Mutating a nanobody against ribosomal RNA small subunit methyltransferase E

The target is ribosomal RNA small subunit methyltransferase E from Bacillaceae.

Target sequence: MQRYFISEDLWNLEDKEVLILDEDFHHVVNVMRKKSGSHFICCHPSEQSYLVEVAEINTDEQTVKCRIIEQLDENKELPVHVTLAQGLPKGDKLDLIVQKATELGIREFVPLKMDRSIVKWDDKKSKKKLQRLKKIAKEASEQSHRQSVPTITNLETVQSLLNRETFDKILIASEYEAKGENHATESFSELLAGIEANDRILVMIGPEGGISEAELQDSILKQAVPIRLGPRILRTETAPMYVLSILSFYLEEWR

Starting nanobody, numbered sequentially along the chain: QVQLQESGGGLVQAGGSLRLSCAASGHTIISYVIGWFRQAPGKEREFVGAIHARYGVTSYADSVKDRFTISRDNAKNTVYLEMNNLKPEDTAVYYCAALKRLGDDIYYPDDYAYWGQGTQVTVSS

Predicted starting complex, target first:
Amino acid sequence: MQRYFISEDLWNLEDKEVLILDEDFHHVVNVMRKKSGSHFICCHPSEQSYLVEVAEINTDEQTVKCRIIEQLDENKELPVHVTLAQGLPKGDKLDLIVQKATELGIREFVPLKMDRSIVKWDDKKSKKKLQRLKKIAKEASEQSHRQSVPTITNLETVQSLLNRETFDKILIASEYEAKGENHATESFSELLAGIEANDRILVMIGPEGGISEAELQDSILKQAVPIRLGPRILRTETAPMYVLSILSFYLEEWR
Amino acid sequence: QVQLQESGGGLVQAGGSLRLSCAASGHTIISYVIGWFRQAPGKEREFVGAIHARYGVTSYADSVKDRFTISRDNAKNTVYLEMNNLKPEDTAVYYCAALKRLGDDIYYPDDYAYWGQGTQVTVSS
Repeated sequence: MQRYFISEDLWNLEDKEVLILDEDFHHVVNVMRKKSGSHFICCHPSEQSYLVEVAEINTDEQTVKCRIIEQLDENKELPVHVTLAQGLPKGDKLDLIVQKATELGIREFVPLKMDRSIVKWDDKKSKKKLQRLKKIAKEASEQSHRQSVPTITNLETVQSLLNRETFDKILIASEYEAKGENHATESFSELLAGIEANDRILVMIGPEGGISEAELQDSILKQAVPIRLGPRILRTETAPMYVLSILSFYLEEWR
Repeated sequence: QVQLQESGGGLVQAGGSLRLSCAASGHTIISYVIGWFRQAPGKEREFVGAIHARYGVTSYADSVKDRFTISRDNAKNTVYLEMNNLKPEDTAVYYCAALKRLGDDIYYPDDYAYWGQGTQVTVSS
């Protein structure tokens, strides 16, 4: 059943109504060809999903008025808050990364300016790229039947992100060799075992050139944990999918 | 809880060297950042440097950067501060401390949960 994410100002929960506008109007009326009496799902910003029925289509105002039929009892979101911070890659790889990370349950995506990123965003390009990424996240959330759309932030730096001090776990996709010591990096399975419900988890992925030594050392002193993503080299767009798939499997199926 | 005890302080002439130890007991230090601080008479505690015990990553205050080295021996559950080319202004009580919380700032004494008793270092001119 089709799913739409509707901004809070278009809901009247007391009168059991929701209003469909803009691109959602076009999709409901012109693409899906819904009529009065048709049913679909609307998601409130609180992550609550509702079954709705089309009550009135106003083509002149380009609005669809819907009546709320039922509050749905579903739980399709990860039991933790995952932030994916991705060093800017070459080409259009961010589109793929945001699409797949959204399917895998992230709550927030942070484009990350890193020492080894070749790509630079000026203010104008940033606005257009962020608008495109937000559309990709919305469409991926609709198609994967999520209850919310991930937040896409403005471009940040590693230092700015670490200074938020809001994370319960910080994971960095990098293999770090301990100086003068034979202890290996902490195992990913041990880190997973320590995750609690509603933890805020940061996953940091470098660009094609990787995370710089300075960035990695600064993060480790903030008690981020470098993790190994298996025995093979993963491309920058593959790495987040690996980490997120493990988190999803562990937290939703194994545990 | 981890318990920390400093040792190795003493009197040394300017230009000399001294090695301090921070021995931990009650818990392993492997997952901690261990900081070194110093306090001269009438002054606030001052950041000297820190080390992540598992990974060996270090950071130093500018005033000691090319003269002091922090290392650890995880098998002995101990962190070391090697001080070279000592100056009279390095005279202080030296403390080690453990930074427990994720994202806490290594530079601020208030962010450290566990403290040693301190060891006196005196550098004569």

All structures and binding outcomes here are computed predictions, and none comes from an experiment.

1. Is predicted binding lost with Tyr55Phe in CDR2 and Asp104Ala in CDR3? Result: No, it is preserved, and the starting design remains the template, meaning the best design so far. Phe55 rests against the target's Tyr176, Ile220 and Pro226 just as tyrosine does, which suggests that the ring matters more than the hydroxyl. Binder residue 104 only grazes the target either way.

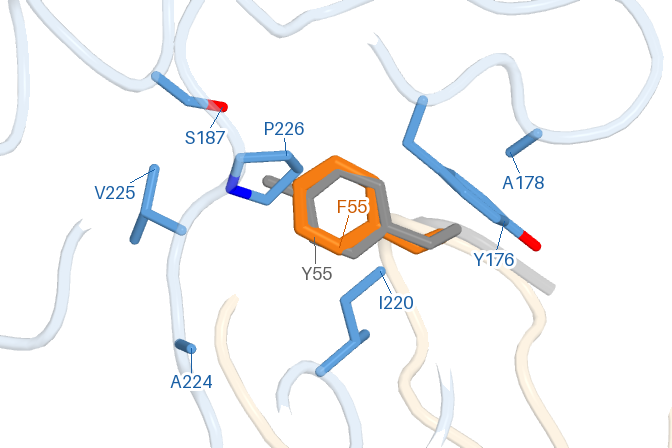
Tyr55Phe beside target Tyr176, Ile220 and Pro226, with the old side chain gray, the new one orange and the target's residues blue. Only one of the repeated predictions is pictured each time, with dashes for its possible hydrogen bonds; the discussion ignores those that don't recur across predictions.

2. Does Ser31Asp, in CDR1, reduce the nanobody's predicted affinity? Result: No, it raises it, and this mutant becomes the template. Ser31 only brushes the target's Gln223, whereas Asp31 makes a backbone hydrogen bond to it. Binder His52 and Leu99 also gain hydrogen bonds to Gln223, while Val33 and Arg101 lose their contacts with it. The new carboxylate lies near the like-charged target Glu186, so the benefit may come from this rearrangement rather than from charge.

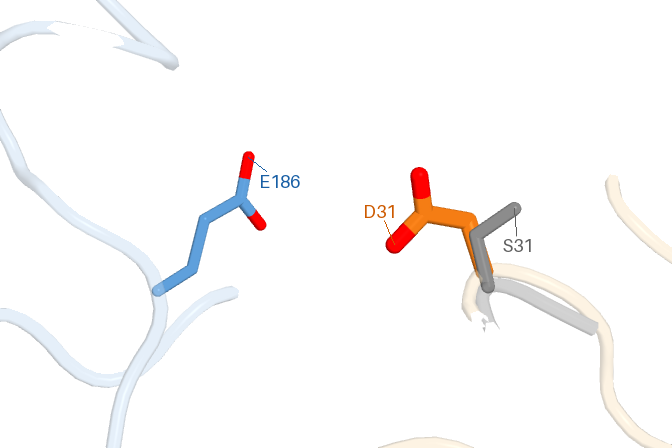
Ser31Asp, shown with target Glu186.

3. How does Val57Phe, in CDR2, stack up against the template on predicted binding? Result: Far behind it. Val57 nestles among the target's Tyr176 and the helix residues Gln217, Ile220 and Leu221. With phenylalanine, no reliable binding pose emerges. A plausible reading is that this largely hydrophobic spot fits a compact side chain and has no room for a ring.

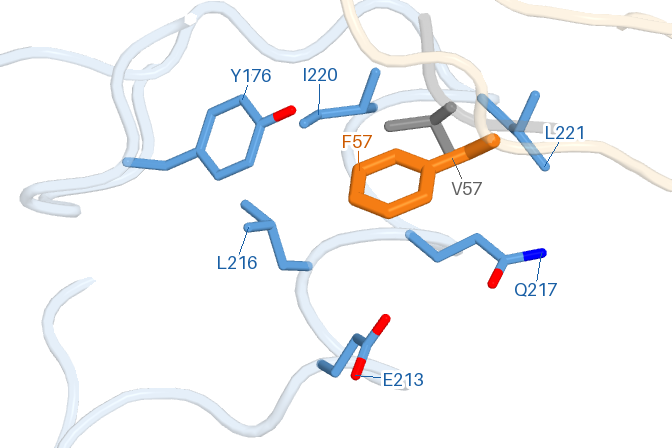
Val57Phe among target Tyr176, Gln217, Ile220 and Leu221.

4. Which direction does predicted binding move with Leu102Phe, in CDR3? Result: Downward, so leucine stays. Leu102 lies against the target's Phe167, Asp168, Lys169 and Ile170, where a loop runs into a strand, and also against Gln223. Phenylalanine keeps only Ile170 and Gln223. It is hydrophobic too, so the trouble is probably the shape of its broad, flat ring.

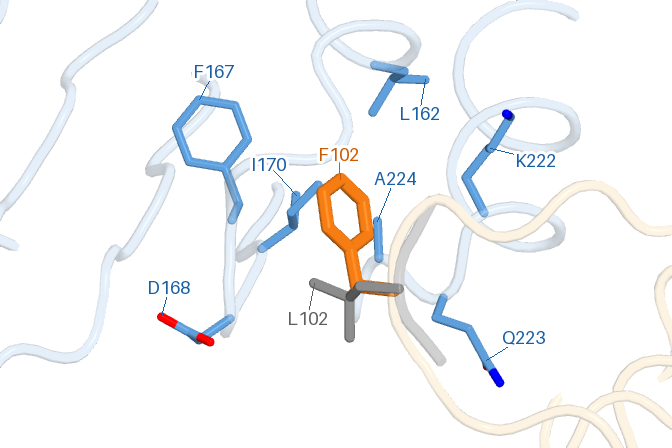
Leu102Phe near target Phe167, Asp168, Ile170 and Gln223.

5. Is the mutant with Tyr55Trp in CDR2 and Ile106Gly in CDR3 predicted to be the better binder? Result: Yes, and both mutations enter the template. Trp55 keeps the tyrosine's contacts with target Tyr176, Ile220 and Pro226, adds Ala178 and Thr185, and forms a backbone-to-backbone hydrogen bond with Lys179. Binder residue 106 goes from skimming target Leu221 to having no lasting contact. Around target Gln223, binder Val33 and Leu99 make new contacts in place of the hydrogen bonds gained with Asp31. The indole's wider surface is an appealing explanation, but neither mutation is tested alone.

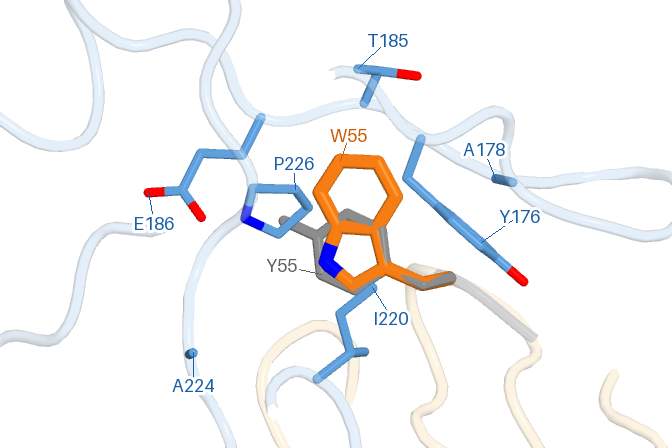
Tyr55Trp with target Tyr176, Ala178, Thr185, Ile220 and Pro226.

6. Could Ile30Tyr in CDR1, together with Gly56Leu in CDR2, weaken the interaction? Result: Unlikely; predicted binding stays similar, and the template is unchanged. Ile30 hardly reaches target Ala184, while Tyr30 leans on Asn182 and hydrogen-bonds to it. Leu56, like the glycine, meets the target only lightly. Meanwhile, binder Trp55 and framework Arg72 lose their hydrogen bonds to the backbone of target Lys179, so gains and losses may cancel.

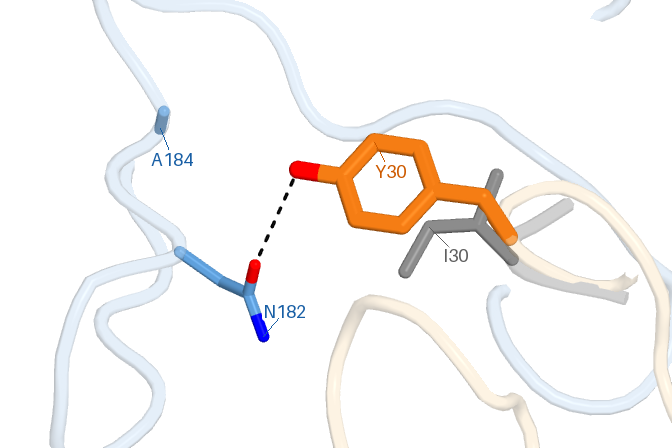
Ile30Tyr beside target Asn182 and Ala184.

7. Is predicted binding lost with His52Asn in CDR2 and Gly103Asp in CDR3? Result: Yes, it declines sharply, and neither mutation is kept. In the template, His52 sits against target Ile220, and Gly103 hydrogen-bonds to Lys222, backbone to backbone. The mutant cannot be placed on the target with confidence. Losing a ring or crowding a close backbone approach could each do harm, and this pair cannot tell us which does.

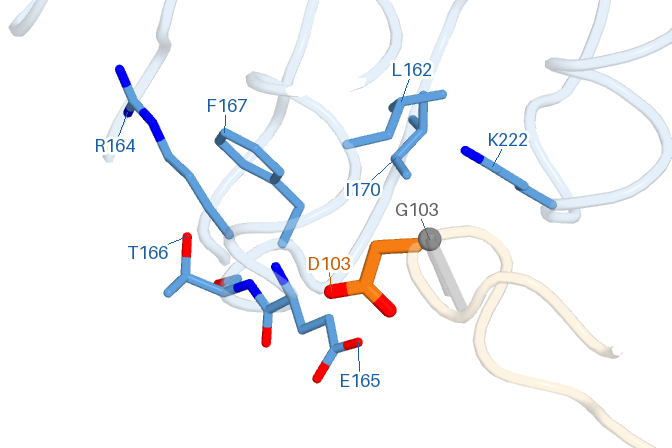
Gly103Asp laid onto the template's pose, near target Leu162, Phe167, Ile170 and Lys222.

8. Does Leu102Tyr, in CDR3, reduce predicted affinity? Result: Yes, greatly, so the template stands. Tyrosine keeps target Ile170, reaches Phe167 and Leu162, and hydrogen-bonds to the Leu162 backbone. But it gives up leucine's contacts with Asp168, Lys169 and Gln223, and the other binder residues around Gln223 rearrange. As with phenylalanine, an aromatic ring seems to fit poorly, and a new hydrogen bond does not rescue it.

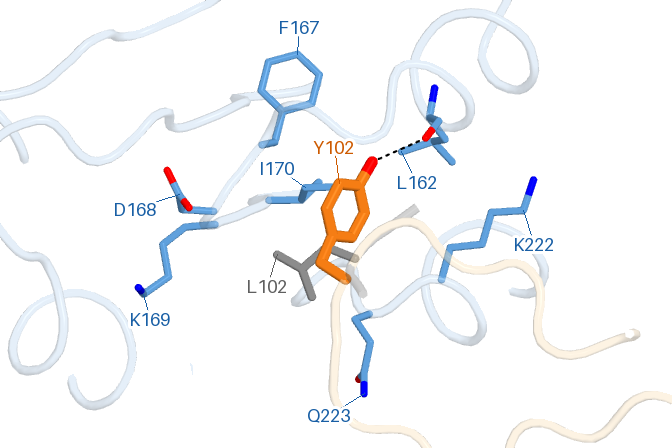
Leu102Tyr with target Leu162, Phe167, Asp168, Lys169, Ile170 and Gln223.

9. How does Ile51Val, in CDR2, compare with the template on predicted binding? Result: Roughly level, and it is not adopted. Neither side chain makes a persistent contact with the target. Trimming one methyl group from a residue outside the interface would be expected to matter little.

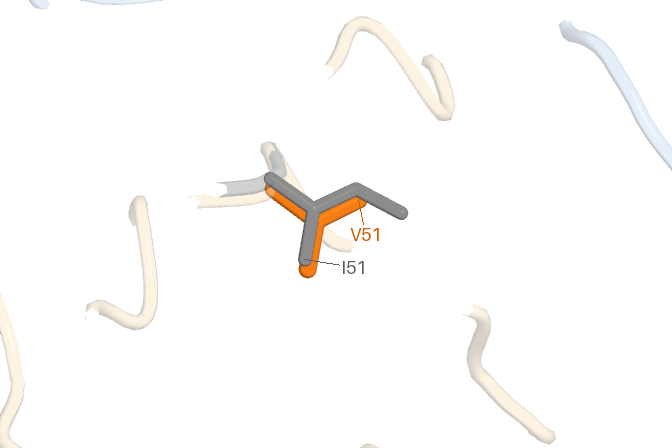
Ile51Val, with no target residue near enough to be drawn.

10. Which way does predicted binding move with Tyr32Glu in CDR1 and Leu102Glu in CDR3? Result: Steeply downward, and both are discarded. In the template, Tyr32 only brushes target Gln223, while Leu102 lies against Asp168, Lys169, Ile170 and Gln223. The mutant has no dependable pose. A carboxylate beside hydrophobic Ile170 and acidic Asp168 could be costly, although the loss of the binder's Tyr32 may contribute as well.

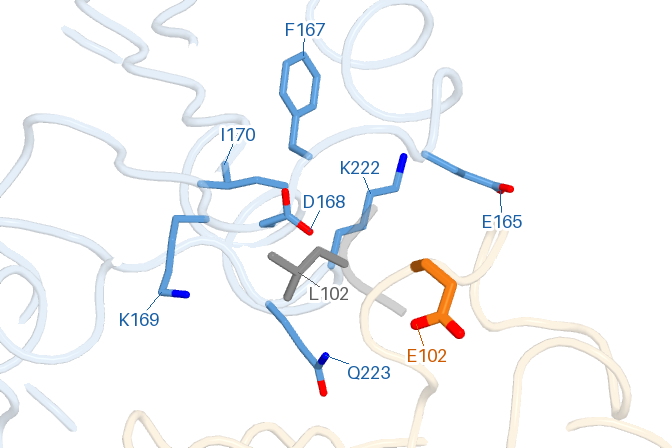
Leu102Glu laid onto the template's pose, near target Asp168, Lys169, Ile170 and Gln223.

11. Is His52Asn on its own predicted to give the better binder? Result: No, a much worse one, so histidine stays. Asn52 hydrogen-bonds to the backbone of target Ile220 and touches Leu221, but it loses the histidine's packing against Ile220. Binder Arg101 also replaces Val33 in hydrogen-bonding to target Gln223. The flat imidazole apparently suits this hydrophobic stretch of helix better than a small amide does. This mutation alone could account for much of the decline in mutant 7.

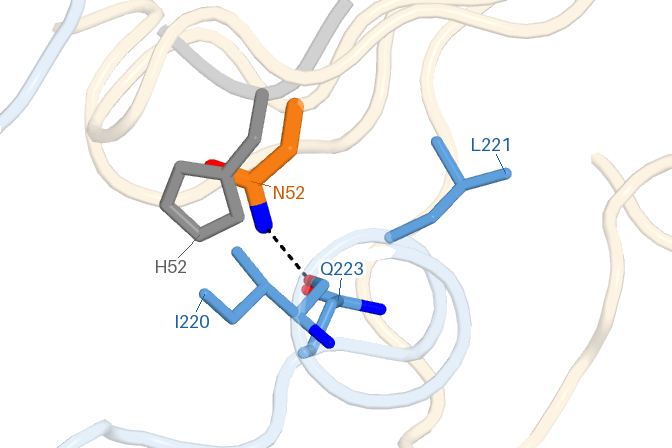
His52Asn beside target Ile220, Leu221 and Gln223.

12. Could Leu102Pro, in CDR3, weaken the interaction? Result: Unlikely; it is predicted to strengthen it, and this mutant becomes the template. Proline retains target Asp168, Ile170 and Gln223 and lets go of Lys169. Nearby, binder Leu99 now meets target Lys222, and Asp105 hydrogen-bonds to Gln159. Proline is compact and nonpolar and restricts the backbone, so it may hold CDR3 in a shape that helps its neighbours, while avoiding the bulk of phenylalanine or tyrosine.

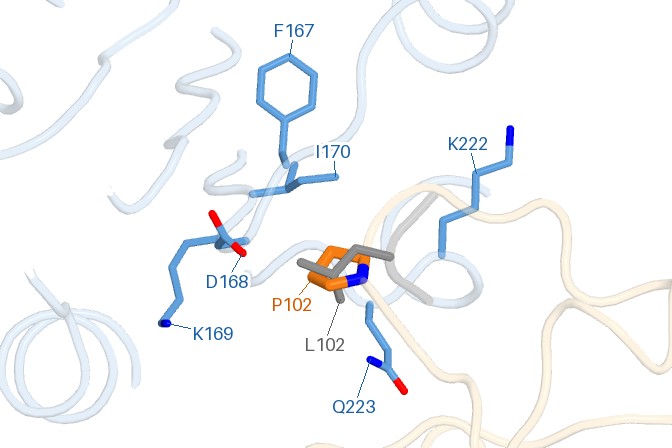
Leu102Pro with target Asp168, Lys169, Ile170, Lys222 and Gln223.

13. Is predicted binding lost with Trp55Leu, in CDR2? Result: Yes, it falls a long way, and tryptophan is retained. In the template, Trp55 spans the target's Tyr176, Ala178, Ser187, Ile220 and Pro226, and its backbone bonds to Lys179. Leucine yields no trustworthy pose. Since tyrosine and phenylalanine are both accommodated here, the site seems to need a broad aromatic face, and hydrophobicity alone is not enough.

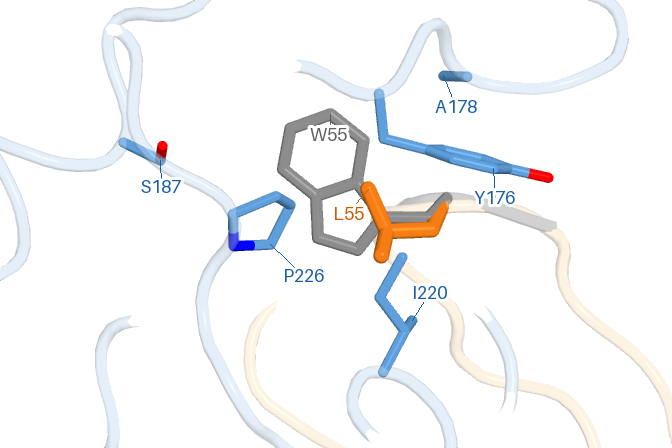
Trp55Leu laid onto the template's pose, among target Tyr176, Ala178, Ser187, Ile220 and Pro226.

14. Does Trp55Gly reduce predicted affinity? Result: Yes, severely, and the template is unchanged. Again the complex cannot be modelled with confidence. Glycine could in principle still make the backbone hydrogen bond to target Lys179, but it has nothing to cover Tyr176, Ile220 and Pro226. This supports the idea that the ring anchors CDR2.

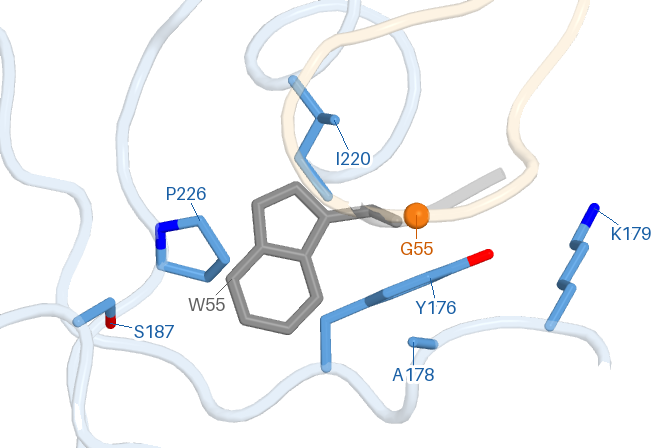
Trp55Gly laid onto the template's pose, near target Tyr176, Lys179, Ile220 and Pro226.

15. Where does the CDR3 mutant with Pro102Leu and Gly103Asp stand on predicted binding? Result: Far behind the template, so neither is kept. Pro102 touches target Asp168, Ile170 and Gln223, and Gly103 bonds to the Lys222 backbone, but the mutant finds no convincing pose. Restoring leucine merely recreates mutant 5, which does have a stable predicted pose, so that loss points to Gly103Asp. Probably a side chain here crowds the target or disturbs a turn that needs glycine.

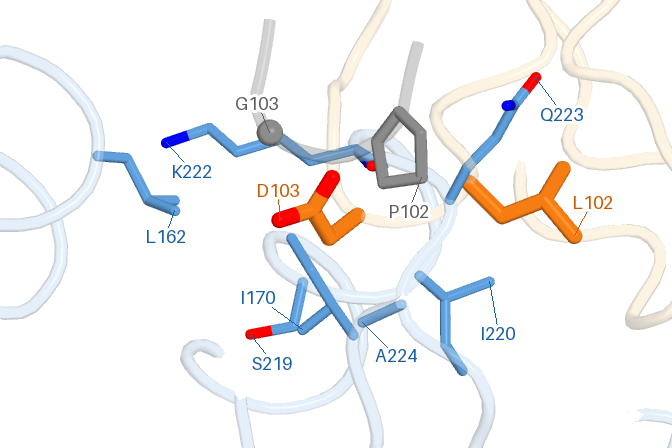
Gly103Asp and Pro102Leu laid onto the template's pose, near target Ile170, Lys222 and Gln223.

16. Which direction does predicted binding take with Asp104Trp, in CDR3? Result: Downward, and aspartate stays. Asp104 only skims target Lys222, whereas tryptophan settles against Glu165. However, binder Arg101 loses its contact with target Thr166, and Asp105 loses its hydrogen bond to Gln159. Alanine is tolerated at this position in mutant 1, so bulk disturbing the loop is a likelier cause than the missing charge.

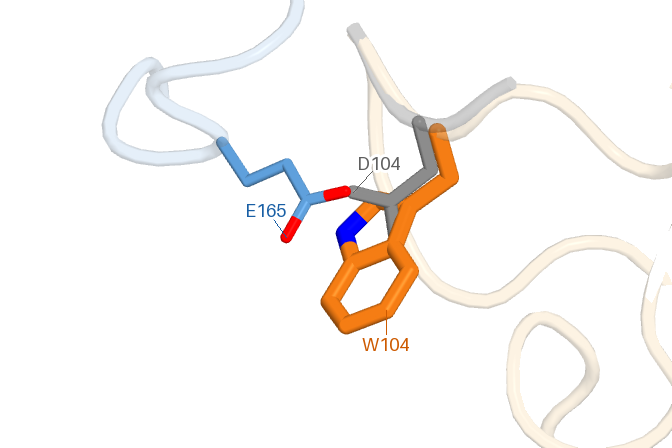
Asp104Trp beside target Glu165.

17. Is Ser59Arg, in CDR2, predicted to make the better binder? Result: No, a comparable one, and the template stands. Ser59 scarcely touches target Leu221, while arginine lies along it and forms a salt bridge with Asp218. Binder Pro102 meanwhile loses contact with target Asp168. That loss may offset the gain, or a salt bridge at the edge of the interface may simply be worth little.

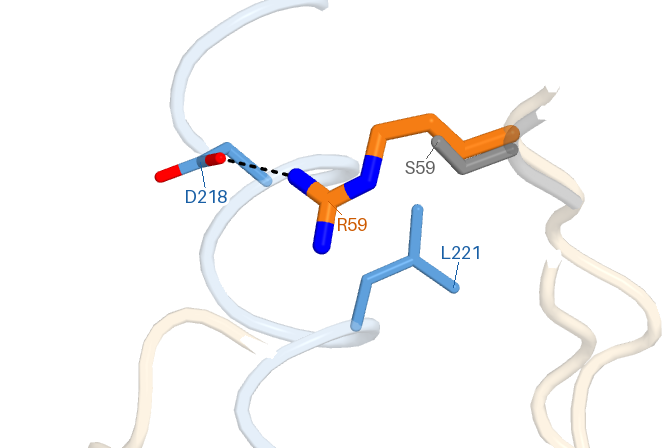
Ser59Arg with target Asp218 and Leu221.

The best design overall is mutant 12, which carries Ser31Asp, Tyr55Trp, Leu102Pro and Ile106Gly. It is predicted to bind far better than the starting nanobody, with a confidently modelled interface.

Final sequence: QVQLQESGGGLVQAGGSLRLSCAASGHTIIDYVIGWFRQAPGKEREFVGAIHARWGVTSYADSVKDRFTISRDNAKNTVYLEMNNLKPEDTAVYYCAALKRPGDDGYYPDDYAYWGQGTQVTVSS

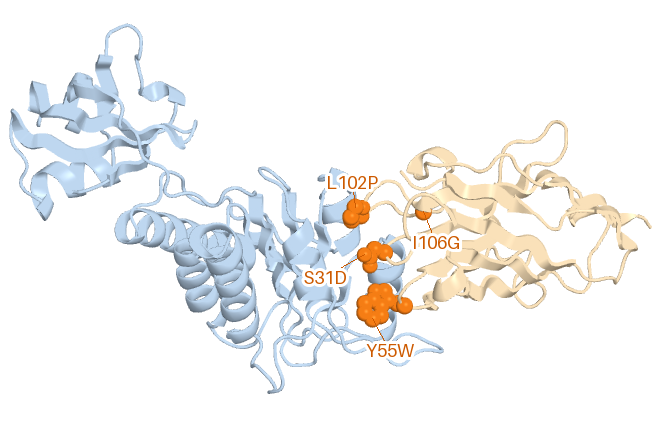
The whole final complex, with the target pale blue, the binder pale orange and the side chains that differ from the start as orange spheres.

So what does this target want from a binder? In CDR2, the predictions favor an aromatic residue at 55 to cover target Tyr176, Ile220 and Pro226, with tryptophan in the best design. They also favor a compact valine at 57 against the helix bearing Ile220 and Leu221, and histidine at 52 against Ile220.

In CDR3, they favor a compact nonpolar residue at 102 beside target Ile170, proline above leucine, followed by glycine at 103 for the backbone bond to Lys222. In CDR1 they favor aspartate over serine at 31, though the final contacts do not explain why. Binder Val33 and Leu99 help enclose target Gln223. Polar support comes from binder Arg54 to target Glu190, Arg72 to the Lys179 backbone, and Asp105 to Gln159 and Lys222.

The predictions argue against aromatic rings at binder positions 57 and 102, leucine or glycine at 55, asparagine at 52, aspartate at 103, tryptophan at 104, and the paired glutamates at 32 and 102. Extra contacts at the rim, as at 30 and 59, bring no clear predicted gain. On this surface, a well-fitting shape appears to count for more than an added hydrogen bond or salt bridge.